# Nanobody variants against the strand surface of PqqD

The binder covers a surface of the pyrroloquinoline quinone biosynthesis protein PqqD from Calotrichaceae that consists mostly of strands and their connecting loops, with a helix contributing an arginine. Aromatic and aliphatic side chains lie among charged ones on this surface.

Target sequence: MFNSMINHNCPRLVKGARLFWDDVRQQKFLLFPEGALVLNNTSWDILQLCDGRHTVTDIVGILSAEYSHPNIEPDVLKLLNKITERGFLYYDPSSI

Starting nanobody (VHH, 123 residues): QVQLVESGGGLAKPGGSLRLSCVATGTIFNVIFTGWYRQAPGKDRELVAEITSSGGTDYADSVKGRFTISRDDAKNAVYLQMSDLKSEDTAVYYCNILRYPNPDDEGEAKMYWGQGTRVTVSS

Structure prediction before any mutation:
Amino acid sequence: MFNSMINHNCPRLVKGARLFWDDVRQQKFLLFPEGALVLNNTSWDILQLCDGRHTVTDIVGILSAEYSHPNIEPDVLKLLNKITERGFLYYDPSSI
Amino acid sequence: QVQLVESGGGLAKPGGSLRLSCVATGTIFNVIFTGWYRQAPGKDRELVAEITSSGGTDYADSVKGRFTISRDDAKNAVYLQMSDLKSEDTAVYYCNILRYPNPDDEGEAKMYWGQGTRVTVSS
Repeated sequence: MFNSMINHNCPRLVKGARLFWDDVRQQKFLLFPEGALVLNNTSWDILQLCDGRHTVTDIVGILSAEYSHPNIEPDVLKLLNKITERGFLYYDPSSI
Repeated sequence: QVQLVESGGGLAKPGGSLRLSCVATGTIFNVIFTGWYRQAPGKDRELVAEITSSGGTDYADSVKGRFTISRDDAKNAVYLQMSDLKSEDTAVYYCNILRYPNPDDEGEAKMYWGQGTRVTVSS
């Protein structure tokens, strides 16, 4: 999948996948029907924006501002590719 | 090996009540949460209620105020008290557990599912 094409699409977690916070262990998870994947803070923040309403470009812009870090895009793309390869992301085309 | 056995399903009238039970058997370590999902004919399985090991609960909007989840850790059981039942509550109800498969939390967490118990609410 080309990066320019992915940047105009809106990632969304597939049905059956959802974010979950375990307050006992202070761990962030991506849940799916067979289990759960432990997430670091950056992965958690990226996936919270994967609601089908943010383009990849939007996600990069929001997180760059939040972290005061202009070069977050490679981290965003790497995470999105990993989760897509696991089958947990779906990409809506942008309406705008 | 973990096995989940649901019970308490059956036929109810609108406005009625049922209590579902789910008992986990086998070696159980490090439960993160347990919950109830349901699947109506022709629909995707959806979350109904979940309860964490700290006692935190979350409910689907369609059941808030009518259903209550609780757990009994001594019995390795989770319960769903269903009140004010409606025809749209008709479904197969599945309990699940998310836990670490190793006693020391060194593996990826795994989801375990029961085989389901049918609830029918007929007018």

Numbering is sequential along each chain and follows no antibody scheme. At the start, the binder's CDR1 rests on target F20, D22, F29 and L31, and CDR2 reaches target R18, F20 and D23. CDR3 runs along target P33 to A36, and framework residues also touch the target. All structures and binding effects described here are computed, and experiments would be needed to confirm them.

## Contacts across the three CDRs

Round 1 applies N30Y, F33M, D105Y and M111I to the starting design. Binder N30 grazes target R25, F33 lies against target F20 and L31, and D105 has no lasting contact. Binder M111 covers target P33 and E34 and pairs its backbone with E34. Predicted binding is much weaker, and the start remains the running best. The variant cannot be placed reliably, so contacts offer no explanation.

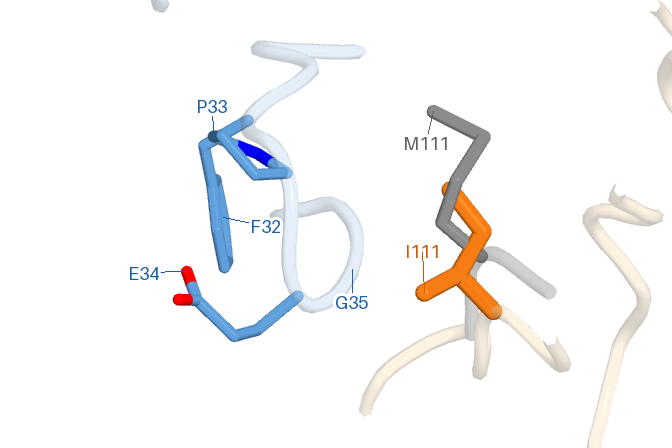
Binder swap M111I is shown with the old side chain in gray, the new one in orange and target F32, P33, E34 and G35 in blue. Each close-up shows one of several predicted models, with close polar atoms joined by dashes; the description keeps to bonds found in a majority of the models.

Round 2 combines F33Y, S54A, D105N and A109Y. Binder F33 and D105 sit as before, S54 hydrogen-bonds to target D23, and A109 pairs its backbone with target A36. The modelled interaction gets stronger, and this variant becomes the running best. Y109 keeps the backbone bond and adds packing against target F29 and V38, while Y33 hydrogen-bonds to target R18. Binder positions 37, 54 and 100 lose hydrogen bonds. The added nonpolar contact may outweigh these losses, although no swap is isolated.

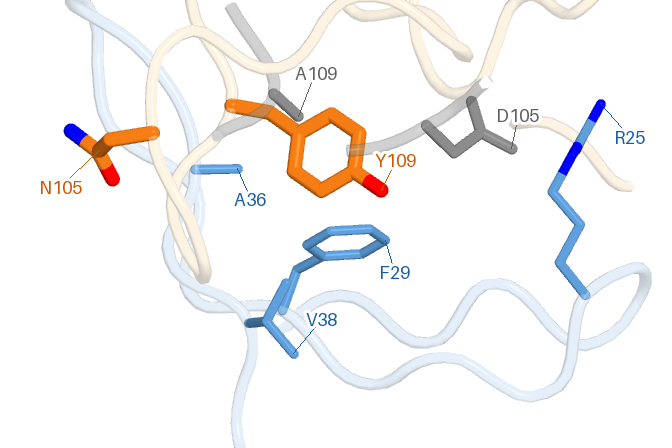
Binder swaps A109Y and D105N are shown with target R25, F29, A36 and V38.

Round 3 makes the reversals A54S and N105D. Binder A54 only brushes target V24, and N105 has no stable partner. Predicted binding is improved, giving a running best that differs from the start by F33Y and A109Y. S54 regains its hydrogen bond to target D23, and binder S53 settles against target V24. These contacts may account for the gain, but the restored charge at position 105 could also contribute.

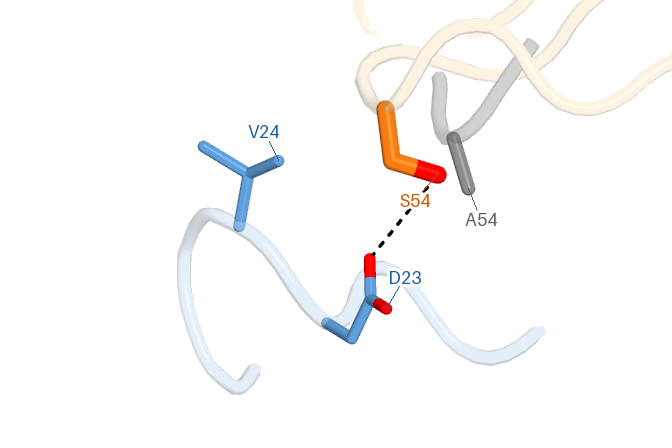
Binder swap A54S is shown with target D23 and V24.

## The surface around target F29 and V38

Round 4 introduces Y109G and K110V. The binder's Y109 ring lies on target F29 and V38, whereas K110 skims target E34 and G35. The pair is predicted to weaken binding greatly and is dropped. G109 still bonds to the backbone of target A36, and V110 is as peripheral as the lysine. Loss of the ring's packing, perhaps with added loop flexibility, is the likelier cause.

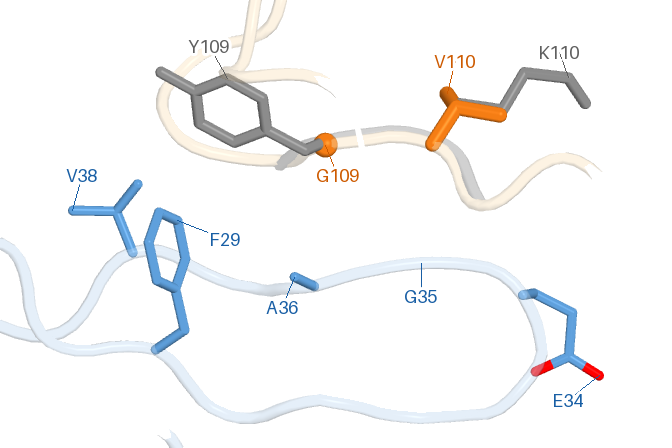
Binder swaps Y109G and K110V appear with target F29, E34, G35, A36 and V38.

Round 5 tests G107T alone, at a glycine whose backbone hydrogen-bonds to that of target V38. Predicted binding is reduced, so glycine stays. T107 holds no steady contact, and binder S53 leaves target V24. A side chain branched next to the backbone may disfavor the loop shape needed for pairing.

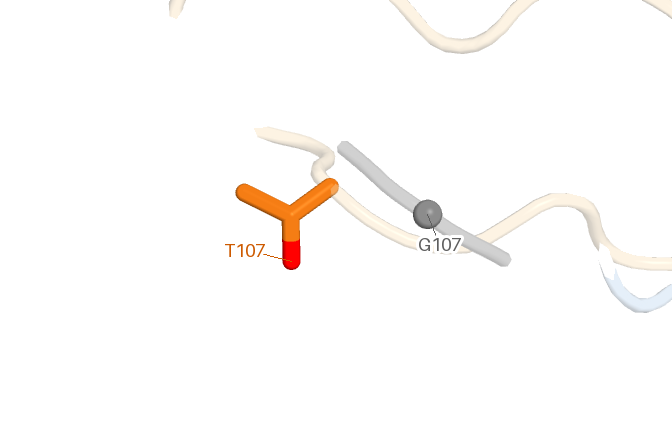
Binder swap G107T is shown with the old binder laid onto the new pose and no target residue close enough to draw.

In round 6, I32D replaces a CDR1 side chain nestled against target F20, D22 and F29. The modelled interaction gets much weaker, and I32 is retained. D32 forms a salt bridge with target R25 but loses the original packing, and binder S53 disengages from target D22 and V24. A charge pair apparently cannot replace nonpolar cover of the aromatic rings.

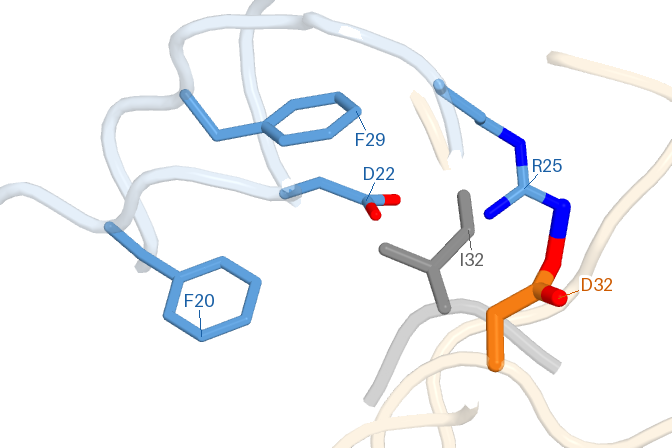
Binder swap I32D appears with target F20, D22, R25 and F29.

## CDR3 along the target strand and neighboring contacts

Round 7 pairs L98F with Y109N. Binder L98 rests on target A36, and Y109 on target F29 and V38. Predicted binding is far weaker, and neither swap is kept. No dependable pose emerges, so crowding at position 98 and lost ring contact at 109 remain conjectures.

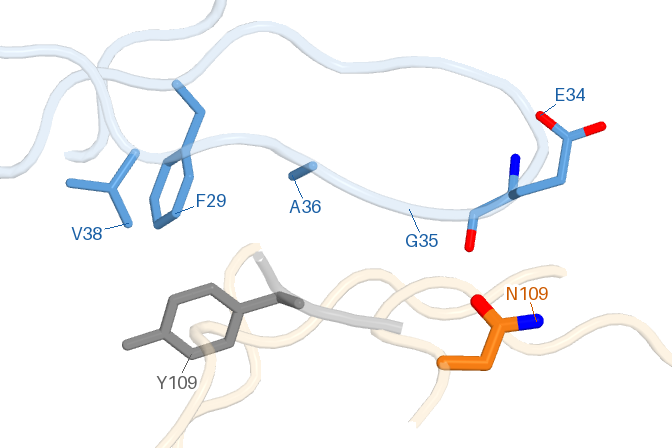
Binder swap Y109N is laid onto the earlier design's pose beside target F29, E34, G35, A36 and V38.

Round 8 brings together Y33L, S53R, Y109A and M111R. Beforehand, binder Y33 contacts target R18, F20 and L31, and S53 meets target D22 and V24. Y109 covers target F29 and V38, and M111 target P33 and E34. Predicted binding is sharply reduced, leaving the running best in place. L33 touches only target F20, R53 hardly engages, and A109 keeps just its backbone bond. R111 adds hydrogen bonds to the target backbone but sits near the positive target R18. Repulsion and lost packing may both contribute.

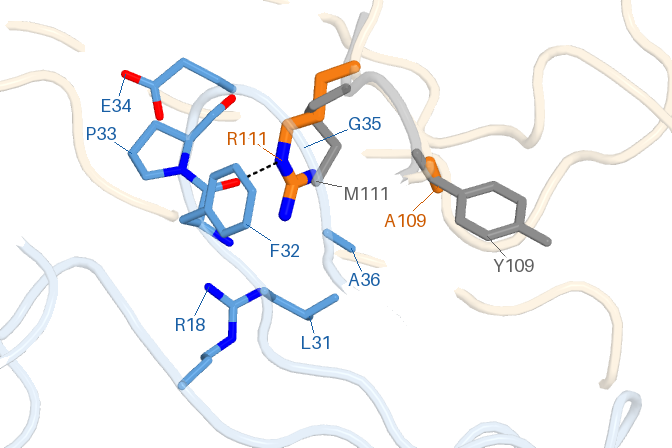
Binder swaps M111R and Y109A are shown with target R18 and L31 through A36.

Round 9 applies I32V, L98M, Y100R and Y109D. Binder I32 and Y109 both touch target F29, L98 meets target A36, and Y100 leans on target R25. The set is predicted to weaken binding severely and is discarded. Its placement is uncertain, though an aspartate at 109 would plausibly suit the nonpolar patch poorly.

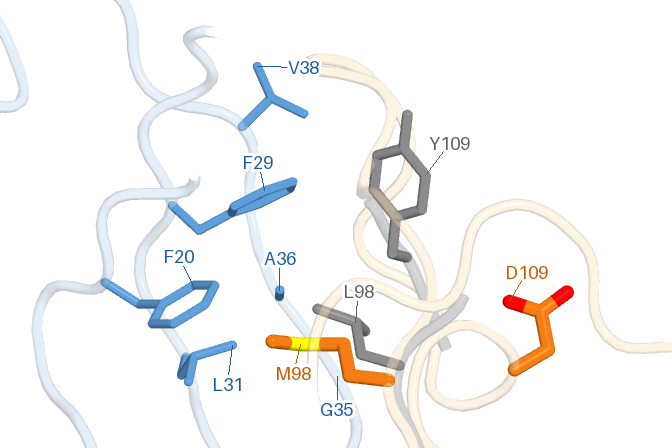
Binder swaps Y109D and L98M are laid onto the earlier design's pose with target F20, F29, L31, G35, A36 and V38.

Round 10 joins G107Y and Y109A, changing the glycine paired with target V38 and the ring over target F29 and V38. The modelled interaction gets weaker, so the running best stands. Both positions keep their backbone bonds, showing that glycine is not essential for pairing. Binder Y100 gains contact with target Q27 and F29, and L98 with target G35, which may partly offset the missing ring.

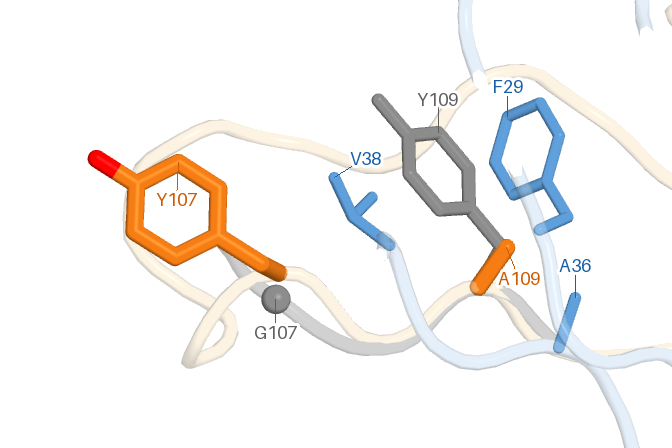
Binder swaps Y109A and G107Y appear with target F29, A36 and V38.

Round 11 makes the single swap L98I, where leucine presses on target A36. Predicted binding is weaker, and leucine remains. I98 only grazes target L31, G35 and A36. The two side chains are equal in size, so shape probably matters, with leucine branching farther out and reaching the surface better.

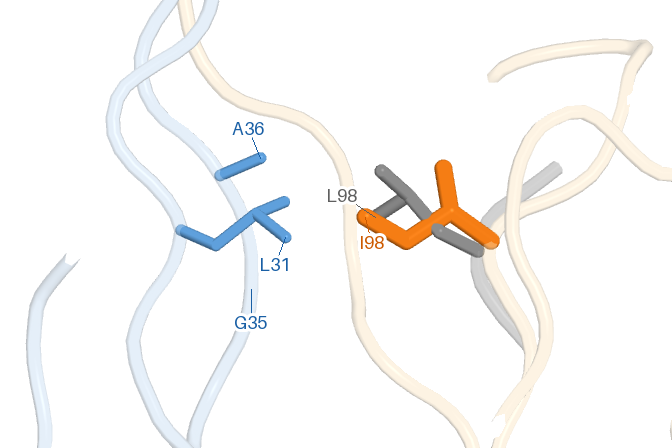
Binder swap L98I is shown with target L31, G35 and A36.

Round 12 combines S54N, L98K, Y100T and Y109H. The original residues contact target D23, A36, R25 and the F29/V38 patch, respectively. Predicted binding is greatly reduced, and nothing carries forward. Without a reliable pose the cause is open, but burying a lysine near target A36 could be costly.

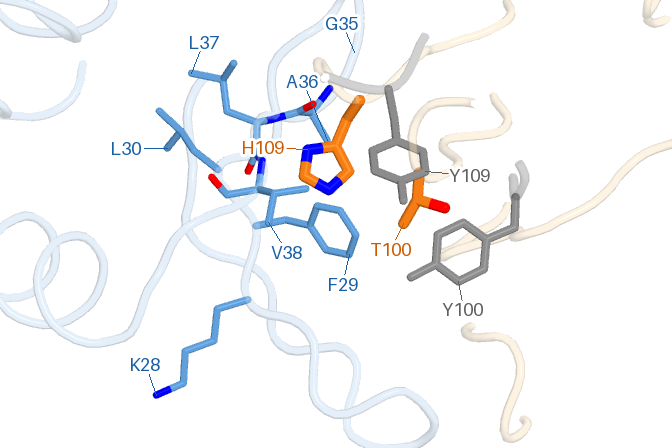
Binder swaps Y109H and Y100T are laid onto the earlier design's pose with target K28 to L30 and G35 to V38.

## Charged and polar contacts

In round 13, E108G removes a side chain that lies along target F32 and L37 and forms a salt bridge with target R86. The swap is predicted to weaken binding and is not adopted. G108 has no lasting contact, and binder G107 loses its backbone bond to target V38. The glutamate thus seems to steady the neighboring loop as well as pairing charges.

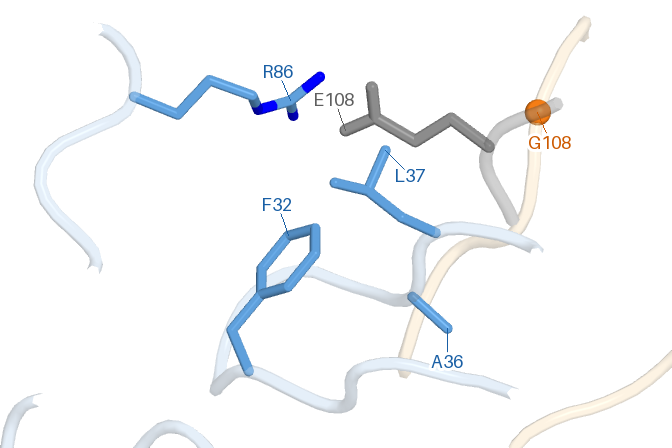
Binder swap E108G appears with target F32, A36, L37 and R86.

Round 14 introduces E50D, S53N, L98D and G107A. Binder E50 forms a salt bridge with target R18, S53 contacts target D22 and V24, L98 touches target A36, and G107 pairs with target V38. The modelled interaction gets far weaker, and the set is dropped. The pose is unresolved. A shorter reach toward target R18 and a charge at a nonpolar position are both possible causes.

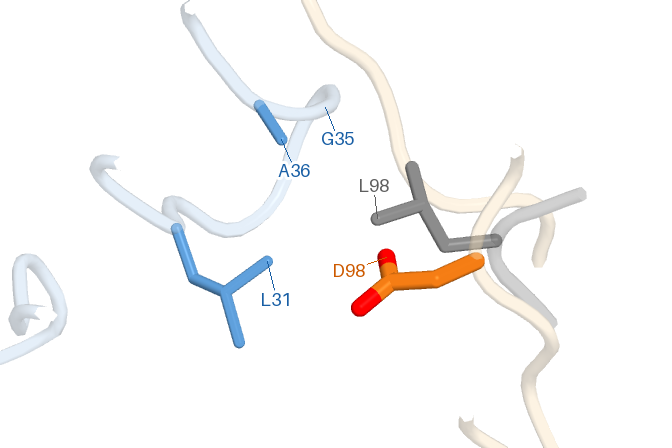
Binder swap L98D is laid onto the earlier design's pose beside target L31, G35 and A36.

Round 15 tests S54H and M111K, replacing the serine bonded to target D23 and the methionine on target P33 and E34. Predicted binding is much weaker, so both originals stay. No trustworthy pose is available, but K111 might be repelled by target R18, as suggested for R111 in round 8.

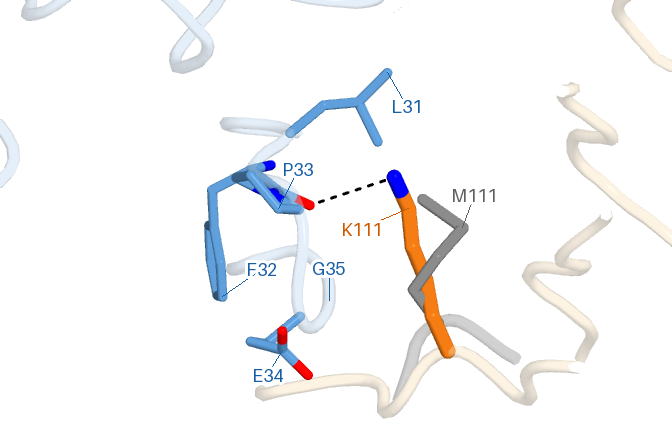
Binder swap M111K is shown with target L31, F32, P33, E34 and G35.

## Around target F20, L31 and the D23 loop

Round 16 makes Y33L on its own. The tyrosine hydrogen-bonds to target R18 and lies against target F20 and L31. Predicted binding is stronger, and the variant becomes the running best. L33 retains only the contact with target F20, and binder S53 loses its hold on target D22 and V24, so the contacts do not explain the gain. The same swap is part of round 8, showing how a combination can conceal a favorable change.

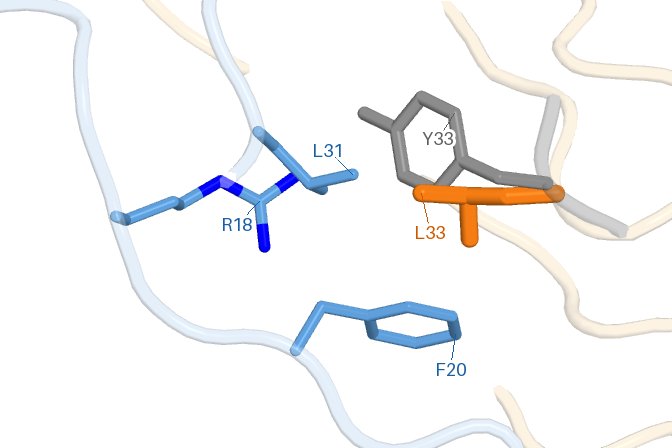
Binder swap Y33L appears with target R18, F20 and L31.

Round 17 applies L98Y to the leucine resting on target A36. The modelled interaction gets much weaker, and L98 is kept. The variant has no well-defined pose. A bulky ring with a polar tip probably fits poorly so close to the target strand.

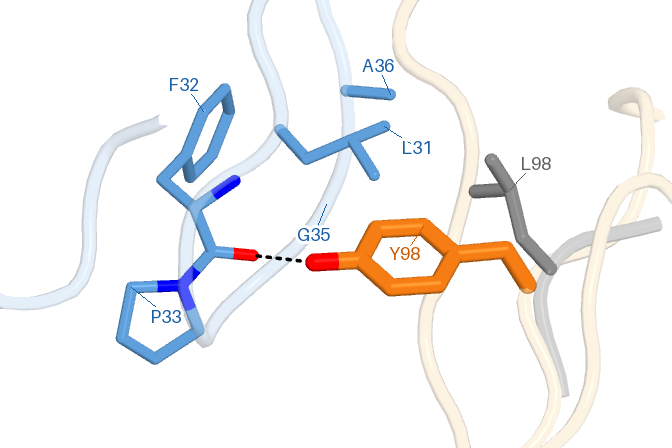
Binder swap L98Y is shown with target L31, F32, P33, G35 and A36.

Round 18 tests S54N, at a serine that now only brushes target D23 and V24. Predicted binding is essentially unchanged, and the running best keeps serine. N54 hydrogen-bonds to target D23 and rests against V24. The cost of shedding water from these polar groups may cancel the benefit.

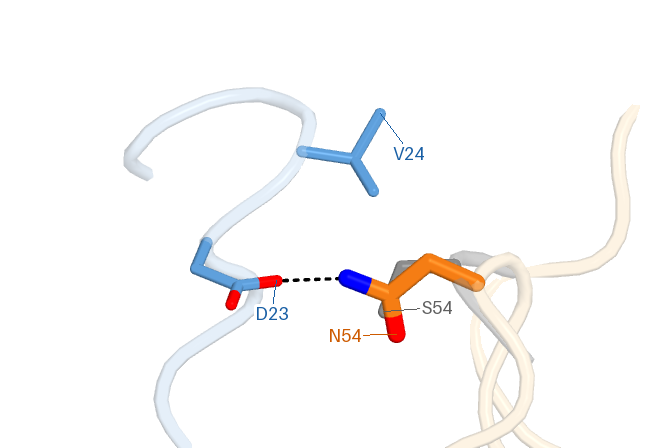
Binder swap S54N appears with target D23 and V24.

## The interface as a whole

The best design overall comes from round 16 and differs from the start by F33L and A109Y. Its predicted binding is much stronger than that of the start, and its interface is modelled with moderate confidence.

Final sequence: QVQLVESGGGLAKPGGSLRLSCVATGTIFNVILTGWYRQAPGKDRELVAEITSSGGTDYADSVKGRFTISRDDAKNAVYLQMSDLKSEDTAVYYCNILRYPNPDDEGEYKMYWGQGTRVTVSS

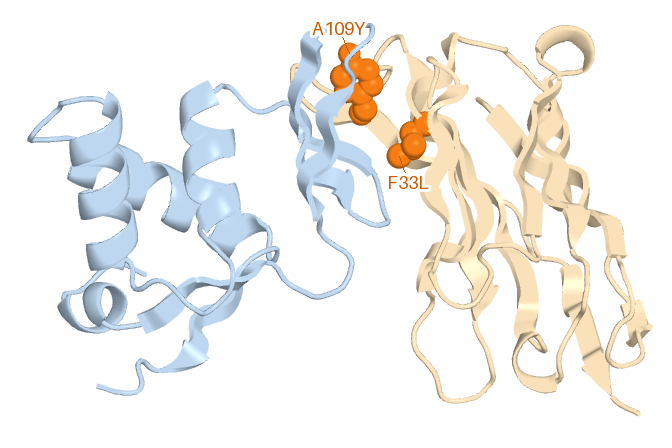
The whole final complex shows the target in pale blue, the binder in pale orange and the changed side chains, L33 and Y109, as orange spheres.

The predictions favor a CDR3 whose backbone at positions 107, 109 and 111 pairs with target V38, A36 and E34. Along it they favor glycine at 107, glutamate at 108 facing target R86, tyrosine at 109 over target F29 and V38, and methionine at 111, although the last two are only varied in combinations. Aliphatic side chains suit the adjoining surface: isoleucine at 32 against target F29, leucine at 33 against target F20, and leucine at 98 against target A36.

Around these positions, binder Y37 and E50 engage target R18, D44 pairs with target K15, and W113 bonds to the backbone of target P33, though none is tested alone. Binder position 54 accepts serine or asparagine. The predictions argue against aspartate at 32, isoleucine or an aromatic ring at 98, threonine at 107 and removal of the side chain at 108. With less certainty, they also disfavor replacing the tyrosine at 109 or placing a positive charge at 111, near target R18.